Changing a nanobody against a bacterial SCP2 domain-containing protein

The target is an SCP2 domain-containing protein from bacteria: MTGDCATHLKNLTGGAAMASRIREMMEAMPGAFLPEKAGSNKALIQLALTGDEGGNWVIDVADGQCQVREELVANPDVTVTMDGNDFVALYNNQMNPVSAFMSGKIKVSGNVGMVMQLLNWFDR

The starting binder is this nanobody, numbered sequentially along its chain: QVQLQESGGGLVQPGGSLRLSCAASGTTSGLLAAGWYRQAPGKERELVASIFLGVYTDYAESVEGRFTISRDNVKNTLYLQMNSLKPEDTAMYYCRDFVTESWGQGTQVTVSS

Modelled complex:
């Protein structure tokens, strides 16, 4: 019992719920932060989520702390751009990250090596 | 512009193992998204393993469970550990940086039957 009309209609009526879900995910991110792994490293990462329920989020790592803000910054170290629905799917393990990148769903610009370091600073 | 140099190919018996290396130079953060391709004589080049962000991996069905892709973040080097090699794994193996779309020169793997 899969793929019914209710599943398709959910995408049309779930806009507000999707925006709330993204906010919950972003606001929970500092709780997964591992200060001992980040040390004295600094990173200012712009997450630019596109689509109807998108938004601009900043992950600000400095002084052994991680802060997340809904903000568009002028000079981030890295910008990660993707659709908000895709971001939720990746977070929920409903999409393969390699496939998402290869199909152009994830775009990374700036200091890409910092992104690889950043992943070590969070409990996954 | 990243430059890629493969090594570690050679002649090996069926059931044997090889470890391929791909050294990236020309950027400090190369191989963010990268993979190994192979091309047997008369065949098109095919993707056999890929890695994103050093941790997310994907494999062709024909090599899953036998091949392991990995990346050394310090050395900017991509690896392919190939175990339980079969004659059909005989091919020229190439690494590719998906971000720069750069290719290496290739390293030959020959599995004799």
């Amino acid at each position: 019992m899969t793929g019914d009309c209710a599943t398709h209609l959910k995408n049309l009526t779930g806009g507000a719920a999707m925006a709330s879900r993204i906010r919950e995910m972003m606001e929970a991110m500092p709780g997964a932060f591992l200060p001992e792994k980040a040390g004295s490293n600094k990173a200012l990462i712009q997450l630019a989520l596109t689509g109807d329920e998108g938004g601009n989020w900043v992950i600000d790592v400095a002084d052994g702390q991680c802060q997340v803000r809904e903000e568009l910054v002028a000079n981030p170290d890295v910008t990660v751009t993707m659709d908000g629905n895709d971001f939720v799917a990746l977070y929920n393990n409903q999409m393969n990250p390699v496939s998402a990148f290869m199909s152009g769903k994830i775009k990374v610009s700036g200091n890409v090596g910092m992104v690889m370091q950043l992943l070590n600073w969070f409990d996954r | 512009q990243v430059q890629l140099q493969e090594s570690g190919g050679g002649l090996v018996q069926p059931g044997g193992s090889l470890r391929l290396s791909c050294a990236a130079s020309g950027t400090t953060s190369g191989l963010l998204a990268a993979g190994w391709y192979r091309q047997a004589p008369g065949k098109e080049r095919e993707l056999v393993a890929s890695i994103f962000l050093g941790v997310y991996t994907d494999y062709a069905e024909s090599v899953e469970g036998r091949f392991t892709i990995s990346r050394d973040n310090v050395k900017n080097t991509l690896y392919l550990q190939m175990n339980s090699l079969k004659p059909e794994d005989t091919a020229m193996y190439y690494c590719r940086d998906f971000v720069t779309e750069s290719w290496g020169q290739g390293t030959q793997v020959t599995v004799s039957s």

All structures and binding outcomes here come from computer models of the complex, and none is measured.

With the starting nanobody as the reference, what does L53W in CDR2 do?

Prediction: The mutant ranks far lower. Leucine lies against the target's helical V115 and L119, whereas tryptophan leaves no reliable binding pose. Its large double ring may be too bulky for this spot. The leucine stays.

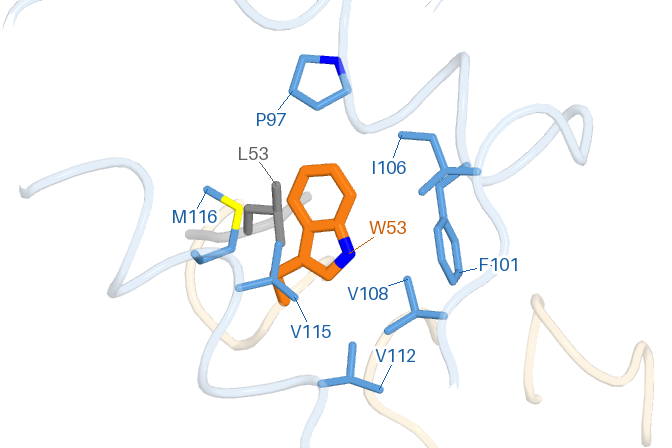
L53W near target V112, V115 and M116, with the old side chain in gray, the new one in orange and target residues in blue. The close-ups each come from a single predicted structure, whose polar contacts are dashed; the discussion ignores those that don't recur across predictions.

What happens with G54D, the next position along CDR2?

Prediction: The change is expected to destabilize the complex severely. Glycine only grazes target M116, and the mutant cannot be placed with confidence. Aspartate may put a charge too near that nonpolar side chain, or restrict a loop that relies on glycine's flexibility. The reference is unchanged.

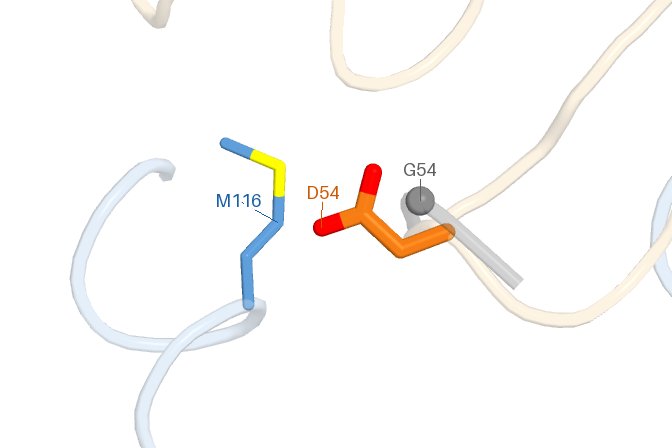
G54D beside target M116, with the mutant laid onto the reference pose.

How does the binder respond to D58R in CDR2?

Prediction: It ranks much lower. The short, acidic aspartate rests on target V98, while the long, positive arginine gives no dependable pose. Either length or charge could be responsible. D58 is retained.

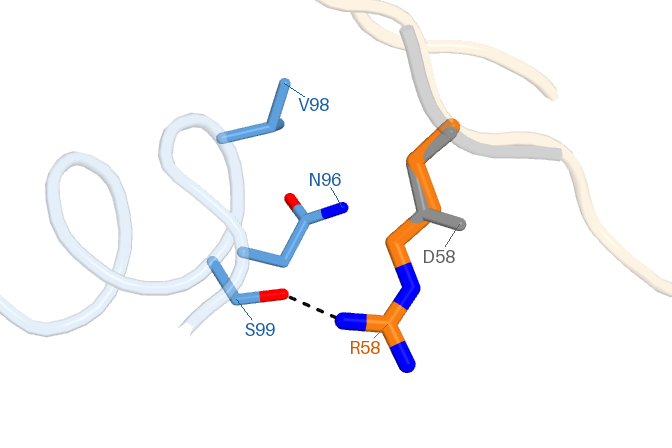
D58R with target N96, V98 and S99.

What is the effect of removing a CDR2 hydroxyl with S50A?

Prediction: This change is predicted to stabilize the complex. Serine and alanine both just brush target V98, but other contacts shift: binder L32 gains target V115, binder V99 gains target V112, and binder L53 loses V115. A methyl group may suit these nonpolar surroundings better than a hydroxyl, though the direct contact explains little. The mutant becomes the reference.

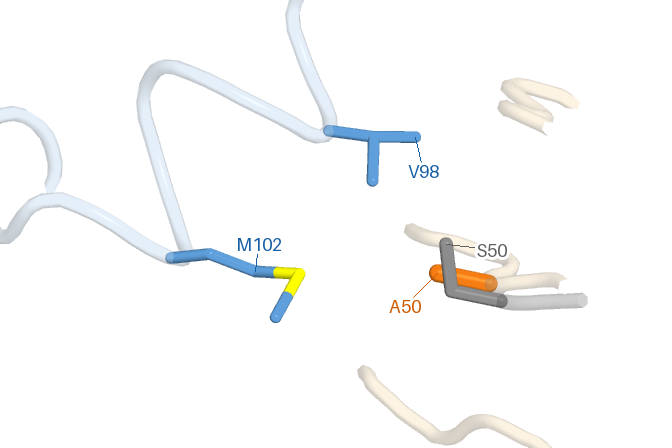
S50A with target V98 and M102.

What follows from L32F in CDR1?

Prediction: The mutant ranks higher. Leucine touches target V115 and M116, while phenylalanine lies on V112 and M116. Binder L53 recovers V115, and binder V99 gives up V112. The ring plausibly fits this hydrophobic helix face, but the gain may come from the rearranged packing as much as from the ring itself. L32F joins S50A in the reference.

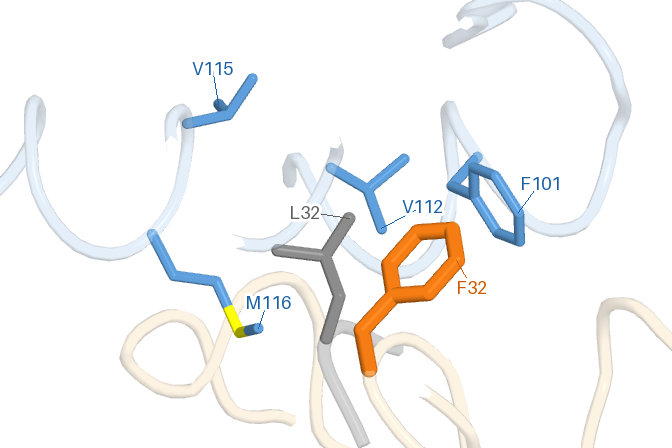
L32F among target F101, V112, V115 and M116.

How does the neighboring CDR1 change A33V fare?

Prediction: It ranks far below the reference. Both alanine and valine contact target F101, but binder F32 moves from target V112 to G113, and binder L47 loses target M102. With the present neighbors, the branched side chain seems to nudge the interface out of register. The reference keeps alanine.

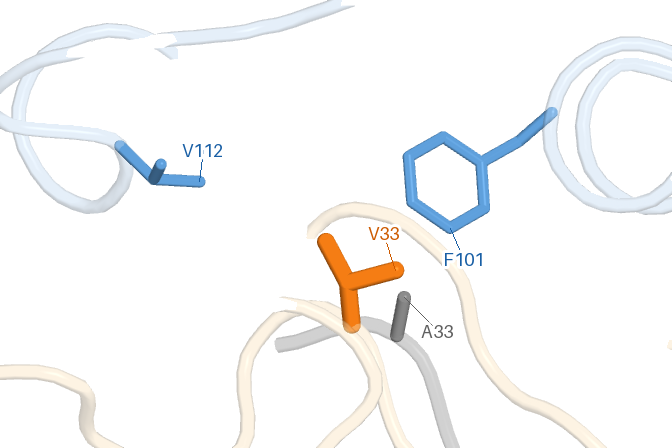
A33V with target F101 and V112.

What if A33V comes together with L53F in CDR2 and E101G in CDR3?

Prediction: The combination is predicted to stabilize the complex. Binder V33 still meets target F101. F53 keeps the leucine's contacts with target V115, M116 and L119 and extends to V112. Binder position 101 makes no lasting target contact as either glutamate or glycine. Elsewhere, binder F32 gains target G113, A50 settles on target V98, and V55 gains target L119, while binder F52 and D58 let go of V98.

Because A33V alone ranks far lower, its effect apparently depends on its company, or the other changes outweigh it. Wider coverage of the helix by F53 is an attractive explanation, but no single change can be given the credit. All three enter the reference.

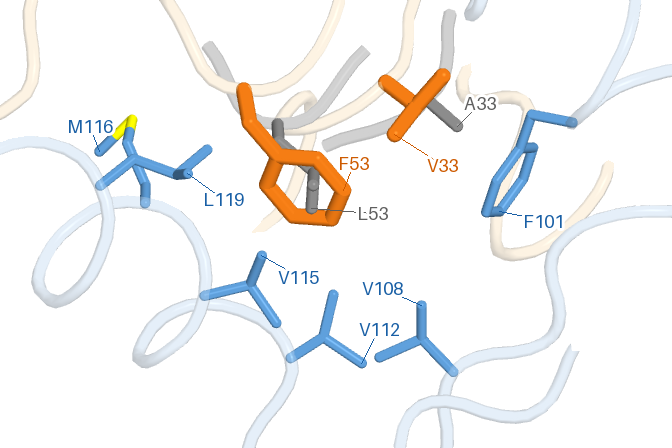
L53F and A33V with target F101, V108, V112, V115, M116 and L119.

What does a ring do at CDR2 position 55, in V55F?

Prediction: The complex is expected to be less stable. Valine touches both target L119 and the terminal R124, whereas phenylalanine keeps only L119. A compact side chain probably sits more easily at this end of the site. V55 remains.

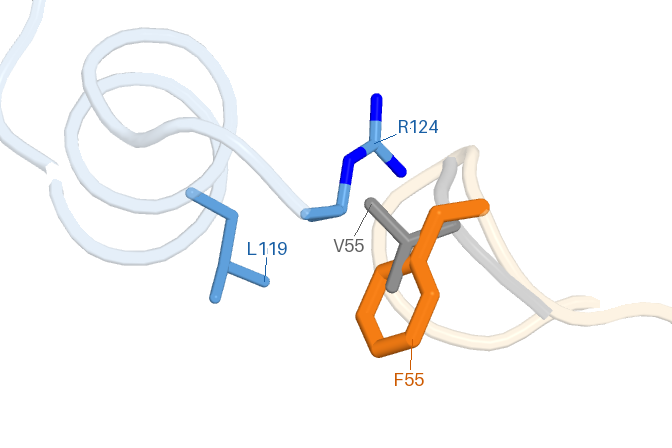
V55F with target L119 and R124.

What is the result of F32N in CDR1?

Prediction: The mutant ranks lower and binds in a different modeled pose. Phenylalanine covers target V112, G113 and M116, but asparagine holds no steady contact. A small polar amide is likely a poor replacement for a hydrophobic group on this helix. F32 is kept.

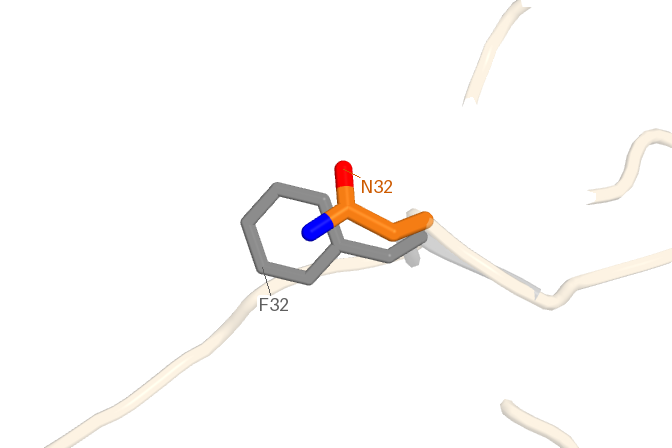
F32N, with the reference laid onto the mutant's pose and no target residue close enough to draw.

How do V33P, F53P and F98L, one in each CDR, act together?

Prediction: They are expected to destabilize the complex greatly, and no trustworthy pose emerges. In the reference, binder V33 meets target F101, F53 spans the helix from V112 to L119, and binder F98 lies on target F101 and M102. Prolines constrain the backbone, and two aromatic rings disappear, so there are several possible causes that cannot be separated. None of the changes is kept.

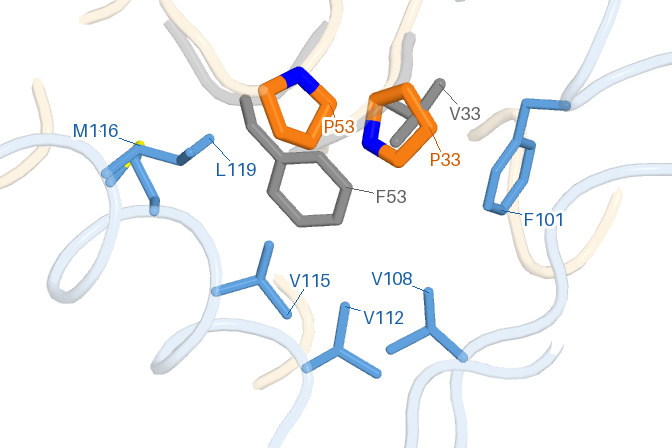
F53P and V33P near target F101, V112, V115, M116 and L119, with the mutant laid onto the reference pose.

What comes of Y56N in CDR2?

Prediction: A large drop in rank follows. Tyrosine hydrogen bonds to target N96 and packs against N96, P97 and V98, where a loop runs into a helix. Asparagine retains only P97. Although it can form hydrogen bonds, it apparently lacks the reach and flat surface that tyrosine offers here. Y56 stays.

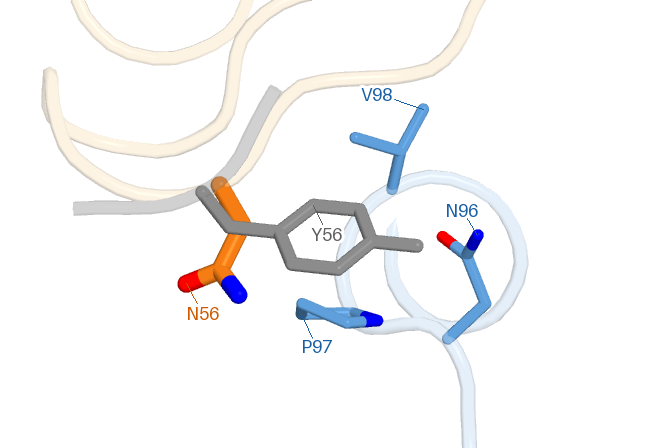
Y56N with target N96, P97 and V98.

How does CDR2 take I51P, F52L and D58V at once?

Prediction: The mutant ranks far lower and has no convincing pose. Beforehand, binder I51 hardly reaches target V98, F52 sits against target P97, F101 and I106, and D58 hydrogen bonds to target N96. Valine's side chain cannot make that bond, leucine has less surface than phenylalanine, and proline may distort the backbone. Their shares of the loss are unknown, and the reference stands.

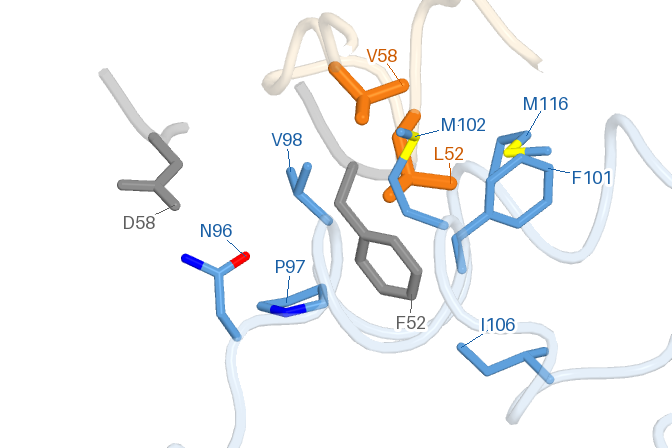
F52L and D58V with target N96, P97, V98, F101 and I106.

What happens when F53D places a charge in CDR2?

Prediction: The change is predicted to destabilize the complex. Phenylalanine's packing on target V112, V115, M116 and L119 gives way to a hydrogen bond between aspartate and target N120, in a different pose. The new bond evidently does not repay the lost hydrophobic contact. F53 is retained.

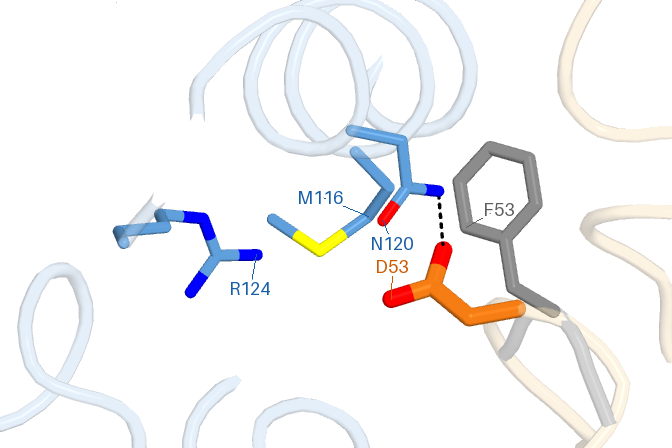
F53D with target M116, N120 and R124, with the reference laid onto the mutant's pose.

What does G54D do in the current reference?

Prediction: It ranks lower, though the penalty is milder than in the starting nanobody. Where glycine skims target M116, aspartate now packs against it, as does binder framework residue R71. The added contact brings no benefit, perhaps because a carboxylate is poorly matched to methionine or because the loop prefers glycine. G54 stays.

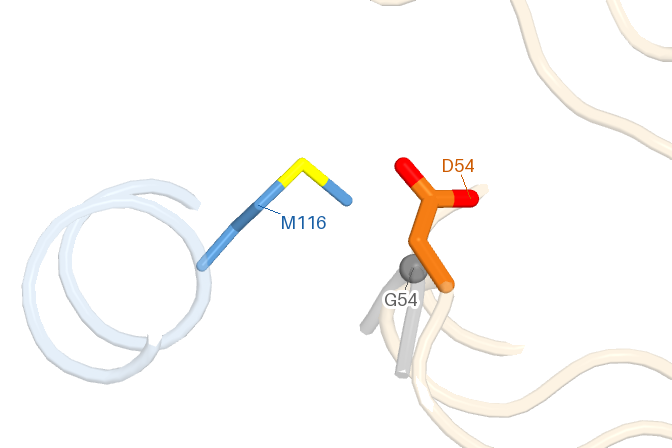
G54D beside target M116.

What about adding a hydroxyl to the CDR2 ring with F53Y?

Prediction: The mutant falls far below the reference. The pose changes, and tyrosine rests on target N120 instead of the V112, V115, M116 and L119 surface that phenylalanine occupies. That surface probably offers neither room nor a polar partner for the hydroxyl. The reference keeps phenylalanine.

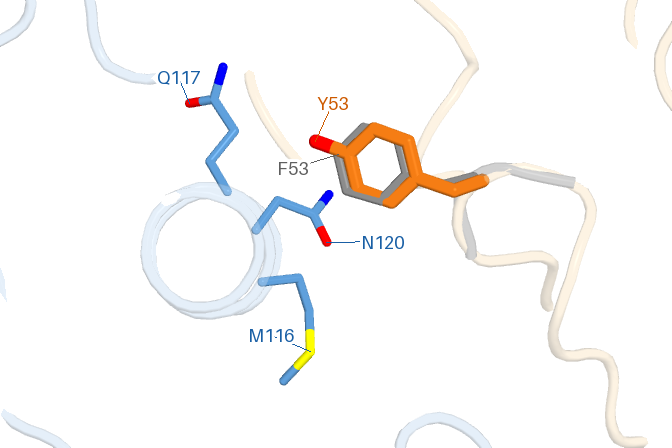
F53Y with target M116, Q117 and N120, with the reference laid onto the mutant's pose.

How does F53W fare alongside the CDR3 changes F98L and V99G?

Prediction: Severe destabilization is expected, with no reliable pose. Besides the helix contacts of F53, the changes put at risk those of binder F98 with target F101 and M102, and of binder V99 with target F101 and V112. The result agrees with the earlier L53W mutant, but the smaller CDR3 side chains could also contribute. All three changes are set aside.

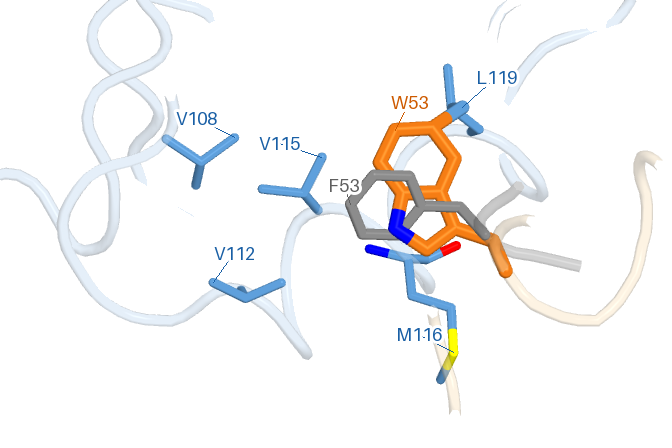
F53W with target V108, V112, V115, M116 and L119.

What does F52L do by itself in CDR2?

Prediction: It ranks much lower. Leucine keeps target P97 and F101 but exchanges I106 for V98. Binder D58 picks up packing on target N96 and V98 and a hydrogen bond to S99, while binder A50 loses V98, F53 loses V112 and V55 loses L119. These scattered shifts suggest that the ring of F52 seats the whole loop. This change alone could account for much of the drop seen when it accompanies I51P and D58V. F52 remains.

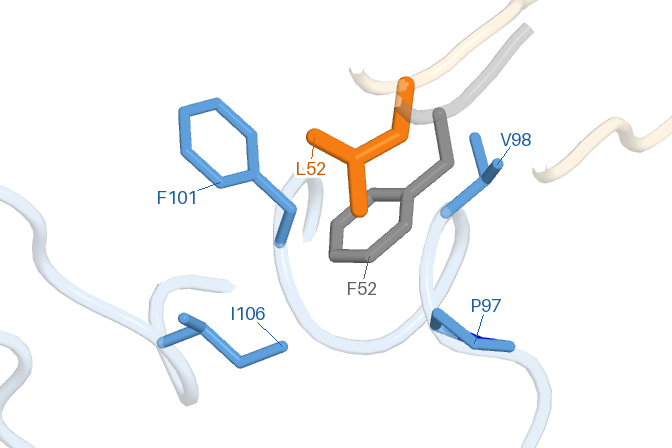
F52L with target P97, V98, F101 and I106.

What is the effect of returning CDR1 position 32 to leucine with F32L?

Prediction: The rank is essentially unchanged. Leucine holds target V112 and M116 and gives up only G113. The earlier advantage of phenylalanine therefore seems to depend on its surroundings, and with the present neighbors either hydrophobic side chain serves. The reference keeps F32.

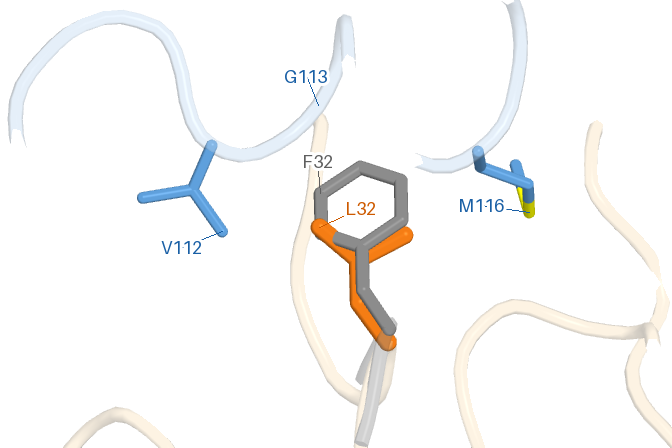
F32L with target V112, G113 and M116.

The best design overall carries L32F, A33V, S50A, L53F and E101G. It ranks far higher than the starting nanobody, and its interface is modeled with confidence. Its sequence is: QVQLQESGGGLVQPGGSLRLSCAASGTTSGLFVAGWYRQAPGKERELVAAIFFGVYTDYAESVEGRFTISRDNVKNTLYLQMNSLKPEDTAMYYCRDFVTGSWGQGTQVTVSS

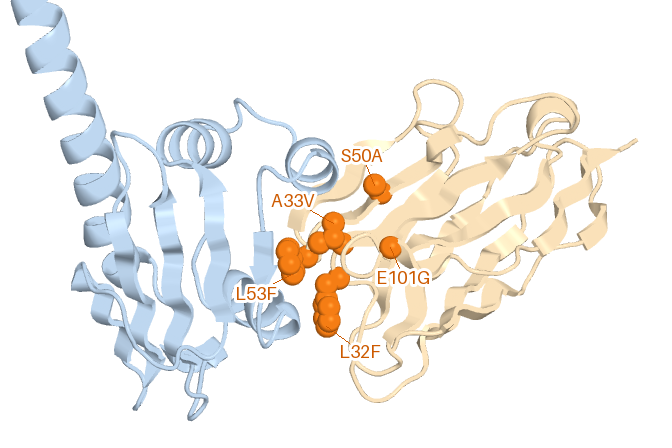
The whole final complex, with the target in pale blue, the binder in pale orange and side chains that differ from the start as orange spheres.

For this target, the predictions favor closely fitted hydrophobic side chains across two helical surfaces. On the surface formed by target V112, V115, M116 and L119, they favor phenylalanine at binder position 53, phenylalanine or leucine at 32, and a compact valine at 55. Around target P97, V98, F101 and neighboring I106, they favor phenylalanine at binder position 52 and alanine at 50. Binder V33, F98 and V99 also surround target F101, although V33 succeeds only in combination and the two CDR3 residues are never changed alone. At the polar edge, binder Y56 and D58 supply hydrogen bonds to target N96.

The predictions argue against polar groups at binder positions 32 and 53, even a single added hydroxyl at 53, and against the extra bulk of tryptophan at 53 or phenylalanine at 55. They also disfavor replacing the ring at 52 with leucine or at 56 with asparagine, swapping G54 for aspartate, and putting arginine at 58. Both proline-containing combinations rank far lower, though proline's own part in that is unresolved.